Single-residue edits to a nanobody against a Cro/C1-type helix-turn-helix protein

The starting design was a 121-residue nanobody that sat with its three complementarity-determining regions (CDRs) and part of its framework against helices and loops of the target, a Cro/C1-type HTH DNA-binding domain-containing protein from Negativicutes. All structures were computer models, and effects on binding were predicted from them rather than measured.

Target sequence: MHVEKTATWGGECMTNTVELEIAIIRAGLRKKQVAEALGITKEGLRLKMNNKTEFTASEIATLYKLLNLNFESQQKIFFTQSVE

Starting design: QVQLVESGGGLVQAGGSLRLSCAASGFTIINSTKRWYRQAPGKEREWVAAITAIDGSTYYADSVKGRFTISRDNAKNTVYLQMNSLKPEDTAVYYCNVERSVSGTYYEAYWGQGTQVTVSA

Folding the sequences together gives this model.
């Protein structure tokens, strides 16, 4: 049986919205430029940053590189939530 | 002492080319994402291009895509910006930037003094 769990809060991958915004500002980028680098719309980025939809693994890898995230920053921004 | 020094700016006519250099000393930039920014008079600083440390992937602002190329020479601790098909709207002071990871999630940002690029119509 399929049990509805939205990707927003019951899924494995979550984004710390505030910490991601801080990283974007630190890199001197606008959200539009981040969206361009990911190949998505600015609205699509807004939804992903607010946990309405998930970033793909490829998008997360691009953010690691574009934003120059060290390991600690990666863990602080992108985290998994246990569903036990 | 960490320094970034940009060079290669100047006056050029529209359609021309310039190559900017940013040489780093006192800190190896091999393991940092290297970035170019620009600031025109009365405008906010804007990002132009980046080259990543790991695989050398390049990223560009839409306004410069296809005209500008970022590259690096790790042996010279230097990052470059090749600017082709220059337009008057490219007129700005160009800055290079790197960040050094200090501890945890804390970074120090380093900026050069900037080099002026002026593109006449």
């Amino acid at each position: 049986m399929h049990v509805e769990k939205t990707a927003t809060w019951g899924g494995e991958c979550m984004t710390n919205t505030v910490e991601l915004e801080i990283a974007i500002i630190r890199a001197g980028l606008r959200k539009k430029q981040v969206a361009e680098a990911l190949g998505i719309t600015k609205e699509g980025l807004r939804l992903k940053m607010n946990n309405k939809t998930e970033f793909t693994a490829s998008e997360i890898a691009t953010l690691y590189k574009l934003l120059n995230l060290n390991f600690e920053s990666q863990q602080k921004i992108f985290f998994t939530q246990s569903v036990e | 002492q960490v320094q970034l020094v940009e060079s290669g700016g100047g006056l050029v006519q529209a359609g021309g080319s310039l190559r900017l250099s940013c040489a780093a000393s006192g800190f190896t930039i091999i393991n940092s994402t290297k970035r170019w920014y620009r600031q025109a008079p009365g405008k906010e600083r804007e990002w132009v291009a980046a080259i990543t440390a790991i695989d050398g992937s390049t990223y560009y602002a839409d306004s410069v895509k296809g005209r500008f190329t970022i590259s690096r020479d790790n042996a010279k601790n230097t990052v470059y910006l090749q600017m082709n098909s220059l337009k008057p709207e490219d007129t700005a002071v160009y800055y290079c930037n790197v960040e050094r990871s200090v501890s945890g999630t804390y970074y120090e940002a380093y900026w050069g003094q900037g080099t002026q690029v002026t593109v006449s119509a």

Numbering is sequential along each chain, not by an antibody scheme. CDR1 and CDR2 gathered around target Lys65, Leu66 and Asn68, while CDR3 reached target Arg26 and the stretch from Asn68 to Ser73. In the binder's framework, Tyr37 met target Ala27 and Gly28, Trp47 lay against target Leu29 and Gln33, and Glu44 formed a salt bridge with target Arg30. Each mutant carried one binder edit and was compared with the incumbent, the best design up to that point.

Thr105→Ser was predicted to reduce affinity relative to the starting design. This CDR3 threonine had rested against target Glu72 and Ser73, and the mutant could not be placed on the target with confidence. Serine keeps the hydroxyl but lacks the methyl group, which may have supplied packing or helped shape the loop.

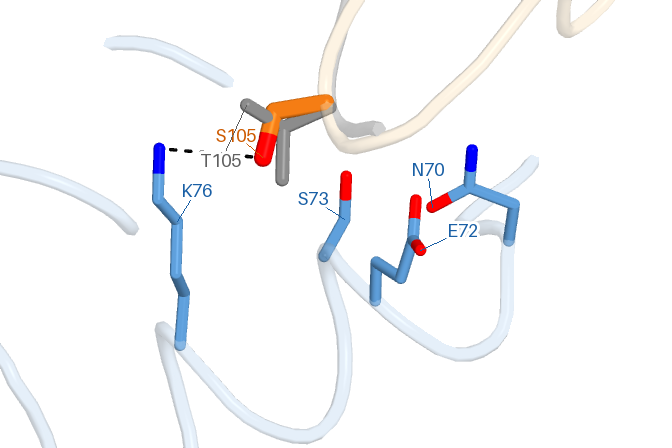
Thr105→Ser near target Glu72 and Ser73, with the old side chain in gray, the new one in orange and target residues in blue. The close-ups each come from a single predicted structure, whose polar contacts are dashed; a bond that most other predictions lack is treated as absent in the text.

Gly104→Leu came out worse than the incumbent in predicted binding. The backbone of this CDR3 glycine had hydrogen-bonded to target Asn70, and no reliable pose emerged with leucine. Glycine permits backbone angles that other residues disfavor, so the loop may have depended on that freedom.

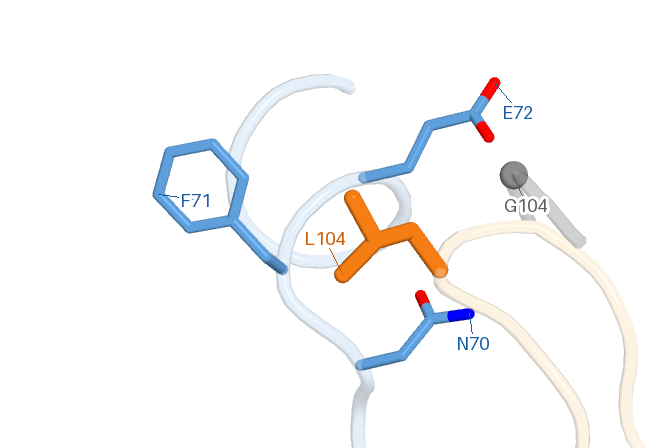
Gly104→Leu beside target Asn70, Phe71 and Glu72.

The Arg35→Tyr mutant was modelled as a worse binder than the incumbent. Although the CDR1 arginine lay near the like charge of target Arg26, it also touched target Ala27 and hydrogen-bonded to the backbone of target Leu66. The mutant had no dependable pose, suggesting that these contacts were worth more than relief from the repulsion.

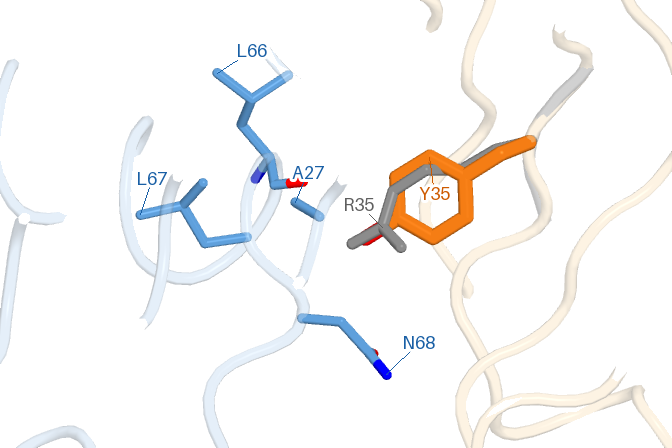
Arg35→Tyr laid onto the earlier pose, near target Ala27 and Leu66.

Following Tyr59→Val, the complex showed impaired predicted binding. The CDR2 tyrosine had lain against target Thr62 and Leu66, whereas the mutant's placement was uncertain. Valine, short and branched close to the backbone, probably could not reach that helical surface.

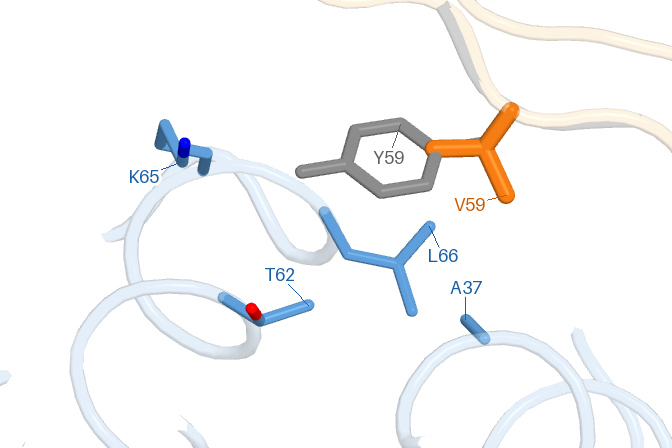
Tyr59→Val laid onto the earlier pose, facing target Thr62, Lys65 and Leu66.

The computed effect of Tyr107→Asn was to weaken the interaction. This CDR3 tyrosine had packed against target Arg26 and Asn70, with hydrogen bonds to the target backbone at Asn68 and Asn70 and to the side chains of Asn70 and Ser73. The mutant gave no convincing pose. Asparagine can form hydrogen bonds, but presumably lacked the ring's reach and breadth.

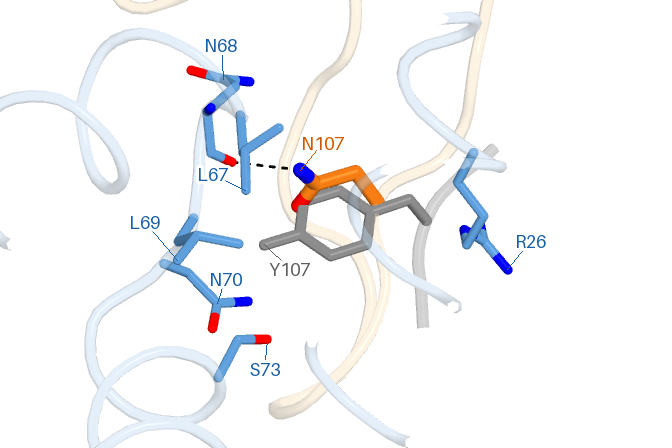
Tyr107→Asn among target Arg26, Asn68, Asn70 and Ser73.

The Thr33→Ser mutant was expected to bind more strongly than the incumbent, and replaced it. In CDR1, serine still touched target Asn68 but gave up threonine's hydrogen bonds to that residue and to the backbone of target Lys65. Elsewhere, binder Glu99 gained backbone and side-chain hydrogen bonds to target Asn68, while binder Thr105 lost contact with target Ser73. The benefit may therefore have come indirectly, through a rearrangement around Asn68.

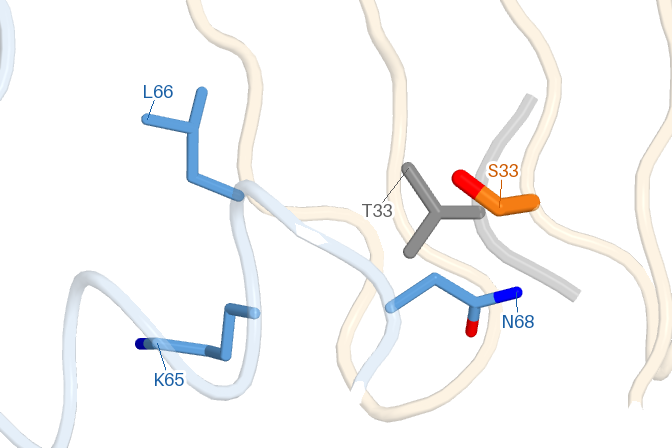
Thr33→Ser beside target Lys65, Leu66 and Asn68.

Tyr107→Leu was predicted to reduce affinity greatly relative to the new incumbent. The tyrosine had retained its hydrogen bonds and now also leaned on target Asn68; with leucine, no trustworthy pose was found. A purely hydrophobic side chain apparently could not stand in for a ring and hydroxyl at this polar site.

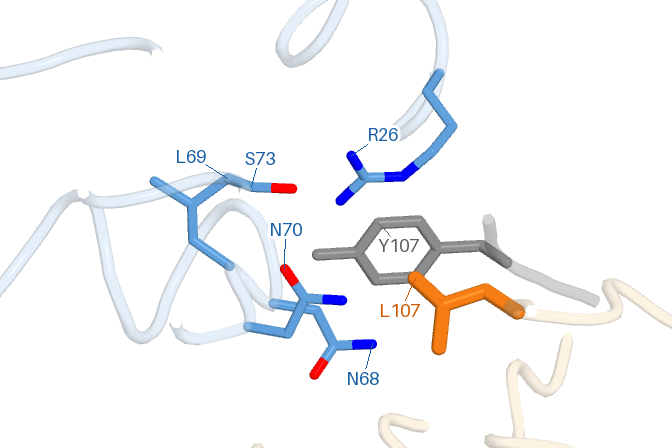
Tyr107→Leu laid onto the earlier pose, among target Arg26, Asn68, Asn70 and Ser73.

Asp55→Asn came out far worse than the incumbent in predicted binding. The CDR2 aspartate had formed a salt bridge with target Lys65, and the mutant could not be positioned reliably. Because asparagine is similar in size but neutral, the negative charge was probably what mattered.

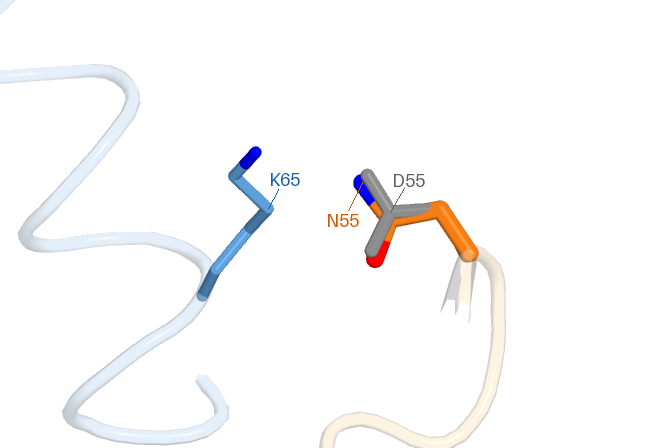
Asp55→Asn laid onto the earlier pose, opposite target Lys65.

The Tyr59→Leu mutant was modelled as a better binder than the incumbent, and the edit was carried forward with Ser33. Leucine packed against target Lys65 and Leu66, as tyrosine had in the incumbent. The backbone of binder Glu44 gained a hydrogen bond to target Arg30, and that of binder Glu99 lost its bond to target Asn68. These exchanges did not clearly explain the gain, although leucine may have offered more reach than valine with less bulk than tyrosine.

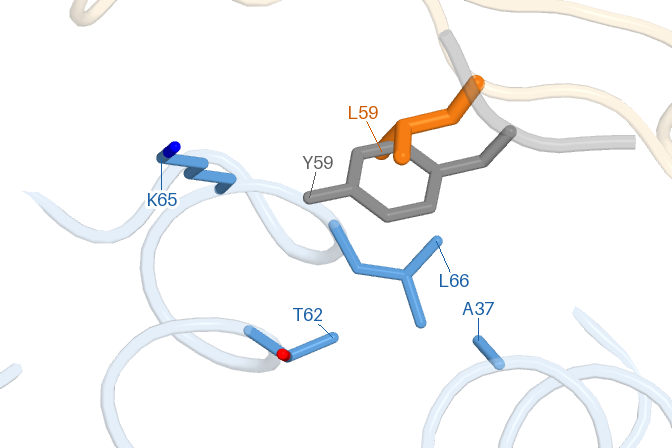
Tyr59→Leu facing target Thr62, Lys65 and Leu66.

Following Ser33→Gln, the complex showed improved predicted binding, and this mutant, which retained Leu59, became the incumbent. Glutamine stayed against target Asn68 and added hydrogen bonds to the target backbone at Lys65 and Leu66. Binder Arg35 lost its own bond to that Leu66 backbone, and binder Ser101 no longer packed against target Asn70. The longer amide side chain plausibly suited the exposed carbonyls at the end of the target helix. Geometry probably counted too, since threonine had also bonded there yet fared worse than serine.

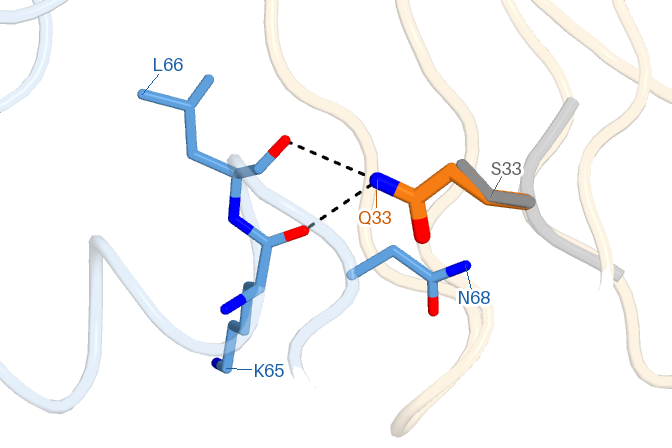
Ser33→Gln beside target Lys65, Leu66 and Asn68.

The computed effect of Asp55→Tyr was to weaken the interaction severely. Aspartate had both touched target Lys65 and paired with its charge, and the mutant lacked a credible pose. A large neutral residue had now failed like a small one, again pointing to the salt bridge.

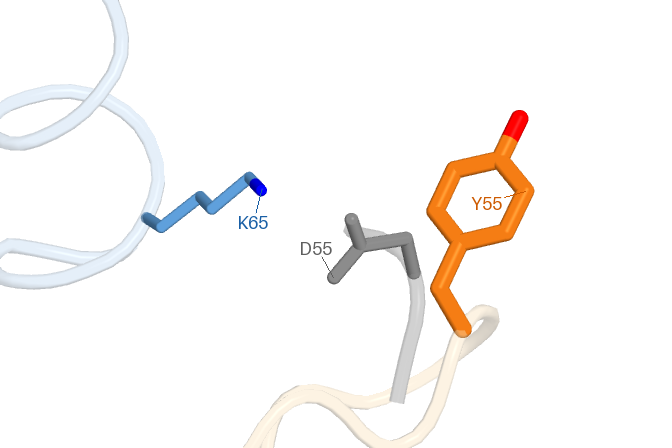
Asp55→Tyr laid onto the earlier pose, opposite target Lys65.

The Ser57→Arg mutant was expected to bind far more weakly than the incumbent. This CDR2 serine had only grazed target Lys65, yet with arginine the binder's placement became uncertain. A bulky positive side chain may have repelled the lysine or competed with it for binder Asp55.

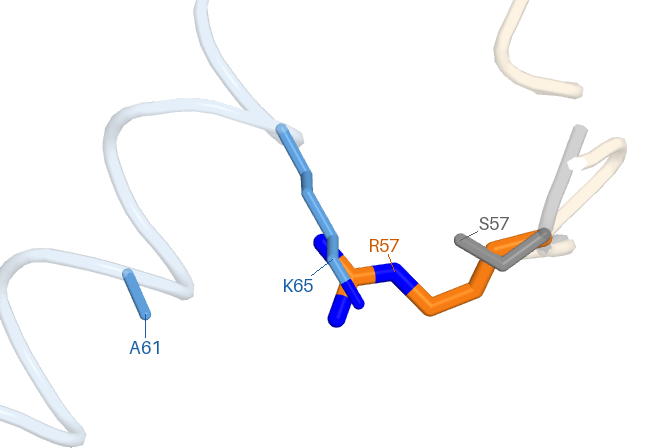
Ser57→Arg laid onto the earlier pose, near target Ala61 and Lys65.

Thr52→Asn was predicted to reduce affinity sharply relative to the incumbent. The CDR2 threonine had packed against target Lys65, which asparagine scarcely reached, and binder Ile54 lost its contact with target Tyr64. Replacing a compact, branched side chain with a more polar amide seemed to loosen the fit of CDR2 against the helix.

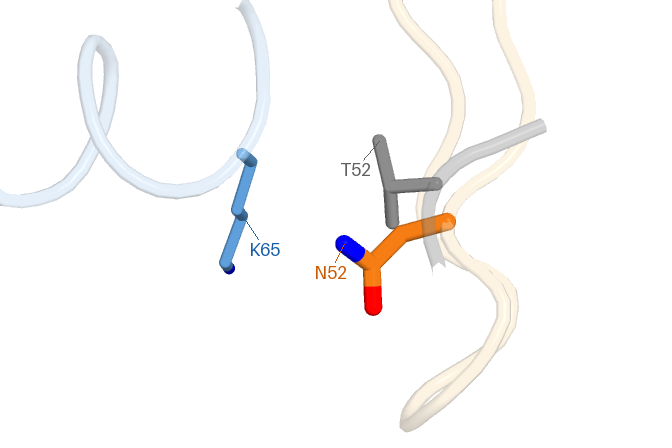
Thr52→Asn next to target Lys65.

Glu99→Tyr came out far worse than the incumbent in predicted binding. The CDR3 glutamate had lain against target Arg26, formed a salt bridge with it and hydrogen-bonded to target Asn68. No reliable pose remained with tyrosine. Loss of the charge was a likely cause, particularly with binder Arg35 also near the target arginine, although the ring's bulk may have contributed.

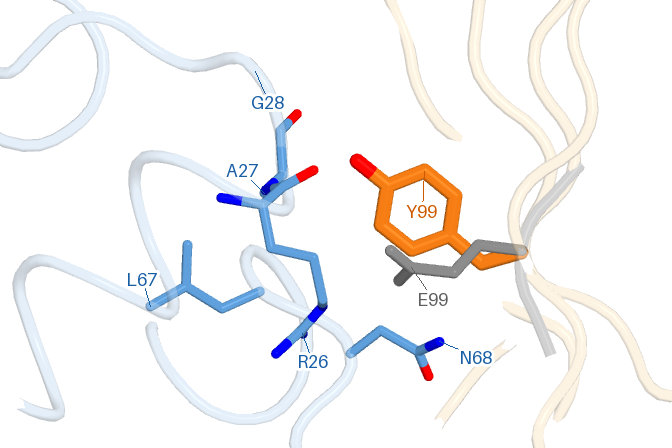
Glu99→Tyr laid onto the earlier pose, near target Arg26 and Asn68.

The Gly104→Arg mutant was modelled as a worse binder than the incumbent. Arginine kept the backbone hydrogen bond to target Asn70, touched target Phe71 and added a backbone-to-backbone bond with target Glu72. However, binder Ser101 lost its hydrogen bond to target Asn70, and binder Tyr107 its packing against target Asn68. As with leucine, a side chain here may have distorted the loop, at a cost that the new contacts did not repay.

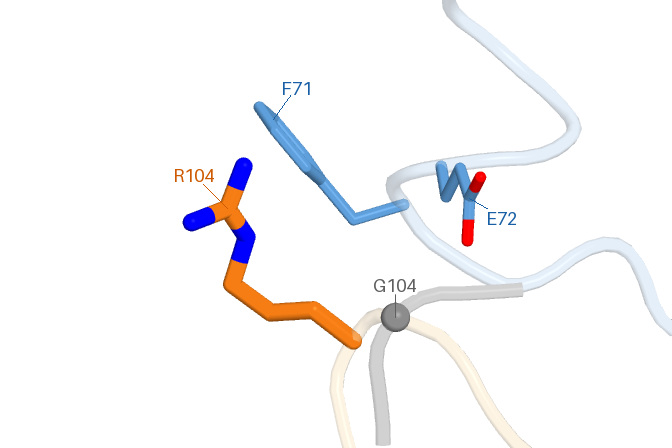
Gly104→Arg beside target Phe71 and Glu72.

Following Tyr107→Gln, the complex showed impaired predicted binding relative to the incumbent. Of the tyrosine's contacts, glutamine kept only the hydrogen bond to the backbone of target Asn68. The salt bridge from binder Glu99 to target Arg26 also disappeared, as did the packing of binder Arg35 and Leu59 against target Ala27 and Lys65, respectively. The tyrosine thus appeared to steady the wider interface.

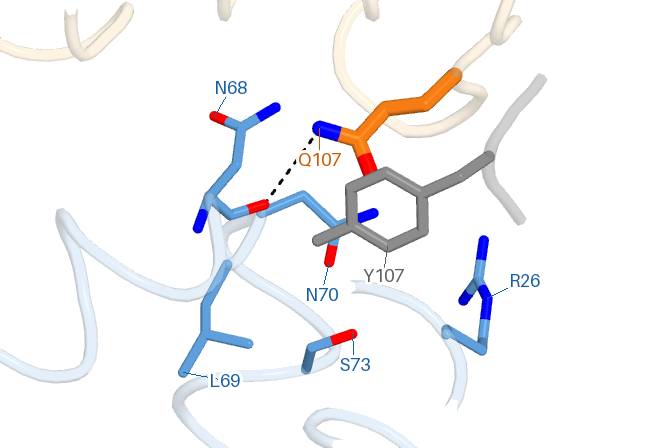
Tyr107→Gln among target Arg26, Asn68, Asn70 and Ser73.

The best design overall carried Thr33→Gln, reached by way of serine, and Tyr59→Leu. It was predicted to bind far better than the starting design, and its interface was modelled with confidence.

Final design: QVQLVESGGGLVQAGGSLRLSCAASGFTIINSQKRWYRQAPGKEREWVAAITAIDGSTLYADSVKGRFTISRDNAKNTVYLQMNSLKPEDTAVYYCNVERSVSGTYYEAYWGQGTQVTVSA

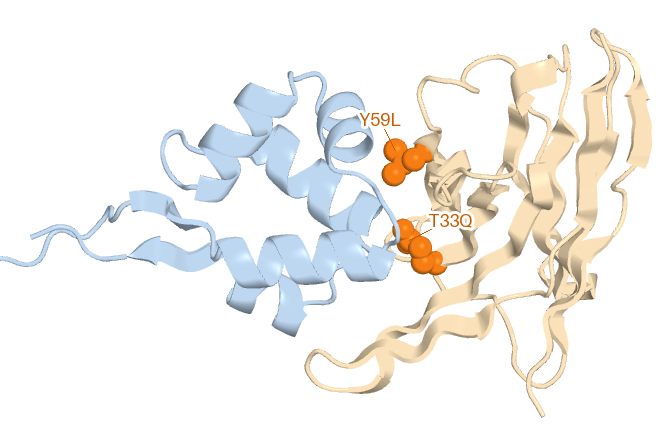
The whole final complex, with the target in pale blue, the binder in pale orange and the changed side chains, binder Gln33 and Leu59, as orange spheres.

Taken together, the predictions favored a binder that met the target's positive charges with acidic side chains, Asp55 against target Lys65 and Glu99 against target Arg26. Along the target helix bearing Lys65 and Leu66, they favored a compact threonine at binder position 52, a medium-sized hydrophobic leucine at 59, and a glutamine at 33 able to hydrogen-bond to the backbone. Against the target stretch from Asn68 to Ser73, they favored the ring and hydroxyl of binder Tyr107, supported by Gly104 and Thr105. They disfavored neutral replacements for either acid, arginine at binder position 57, tyrosine in place of binder Arg35, shortening to valine at 59, asparagine at 52, bulky side chains at 104, and amide or aliphatic substitutes for Tyr107.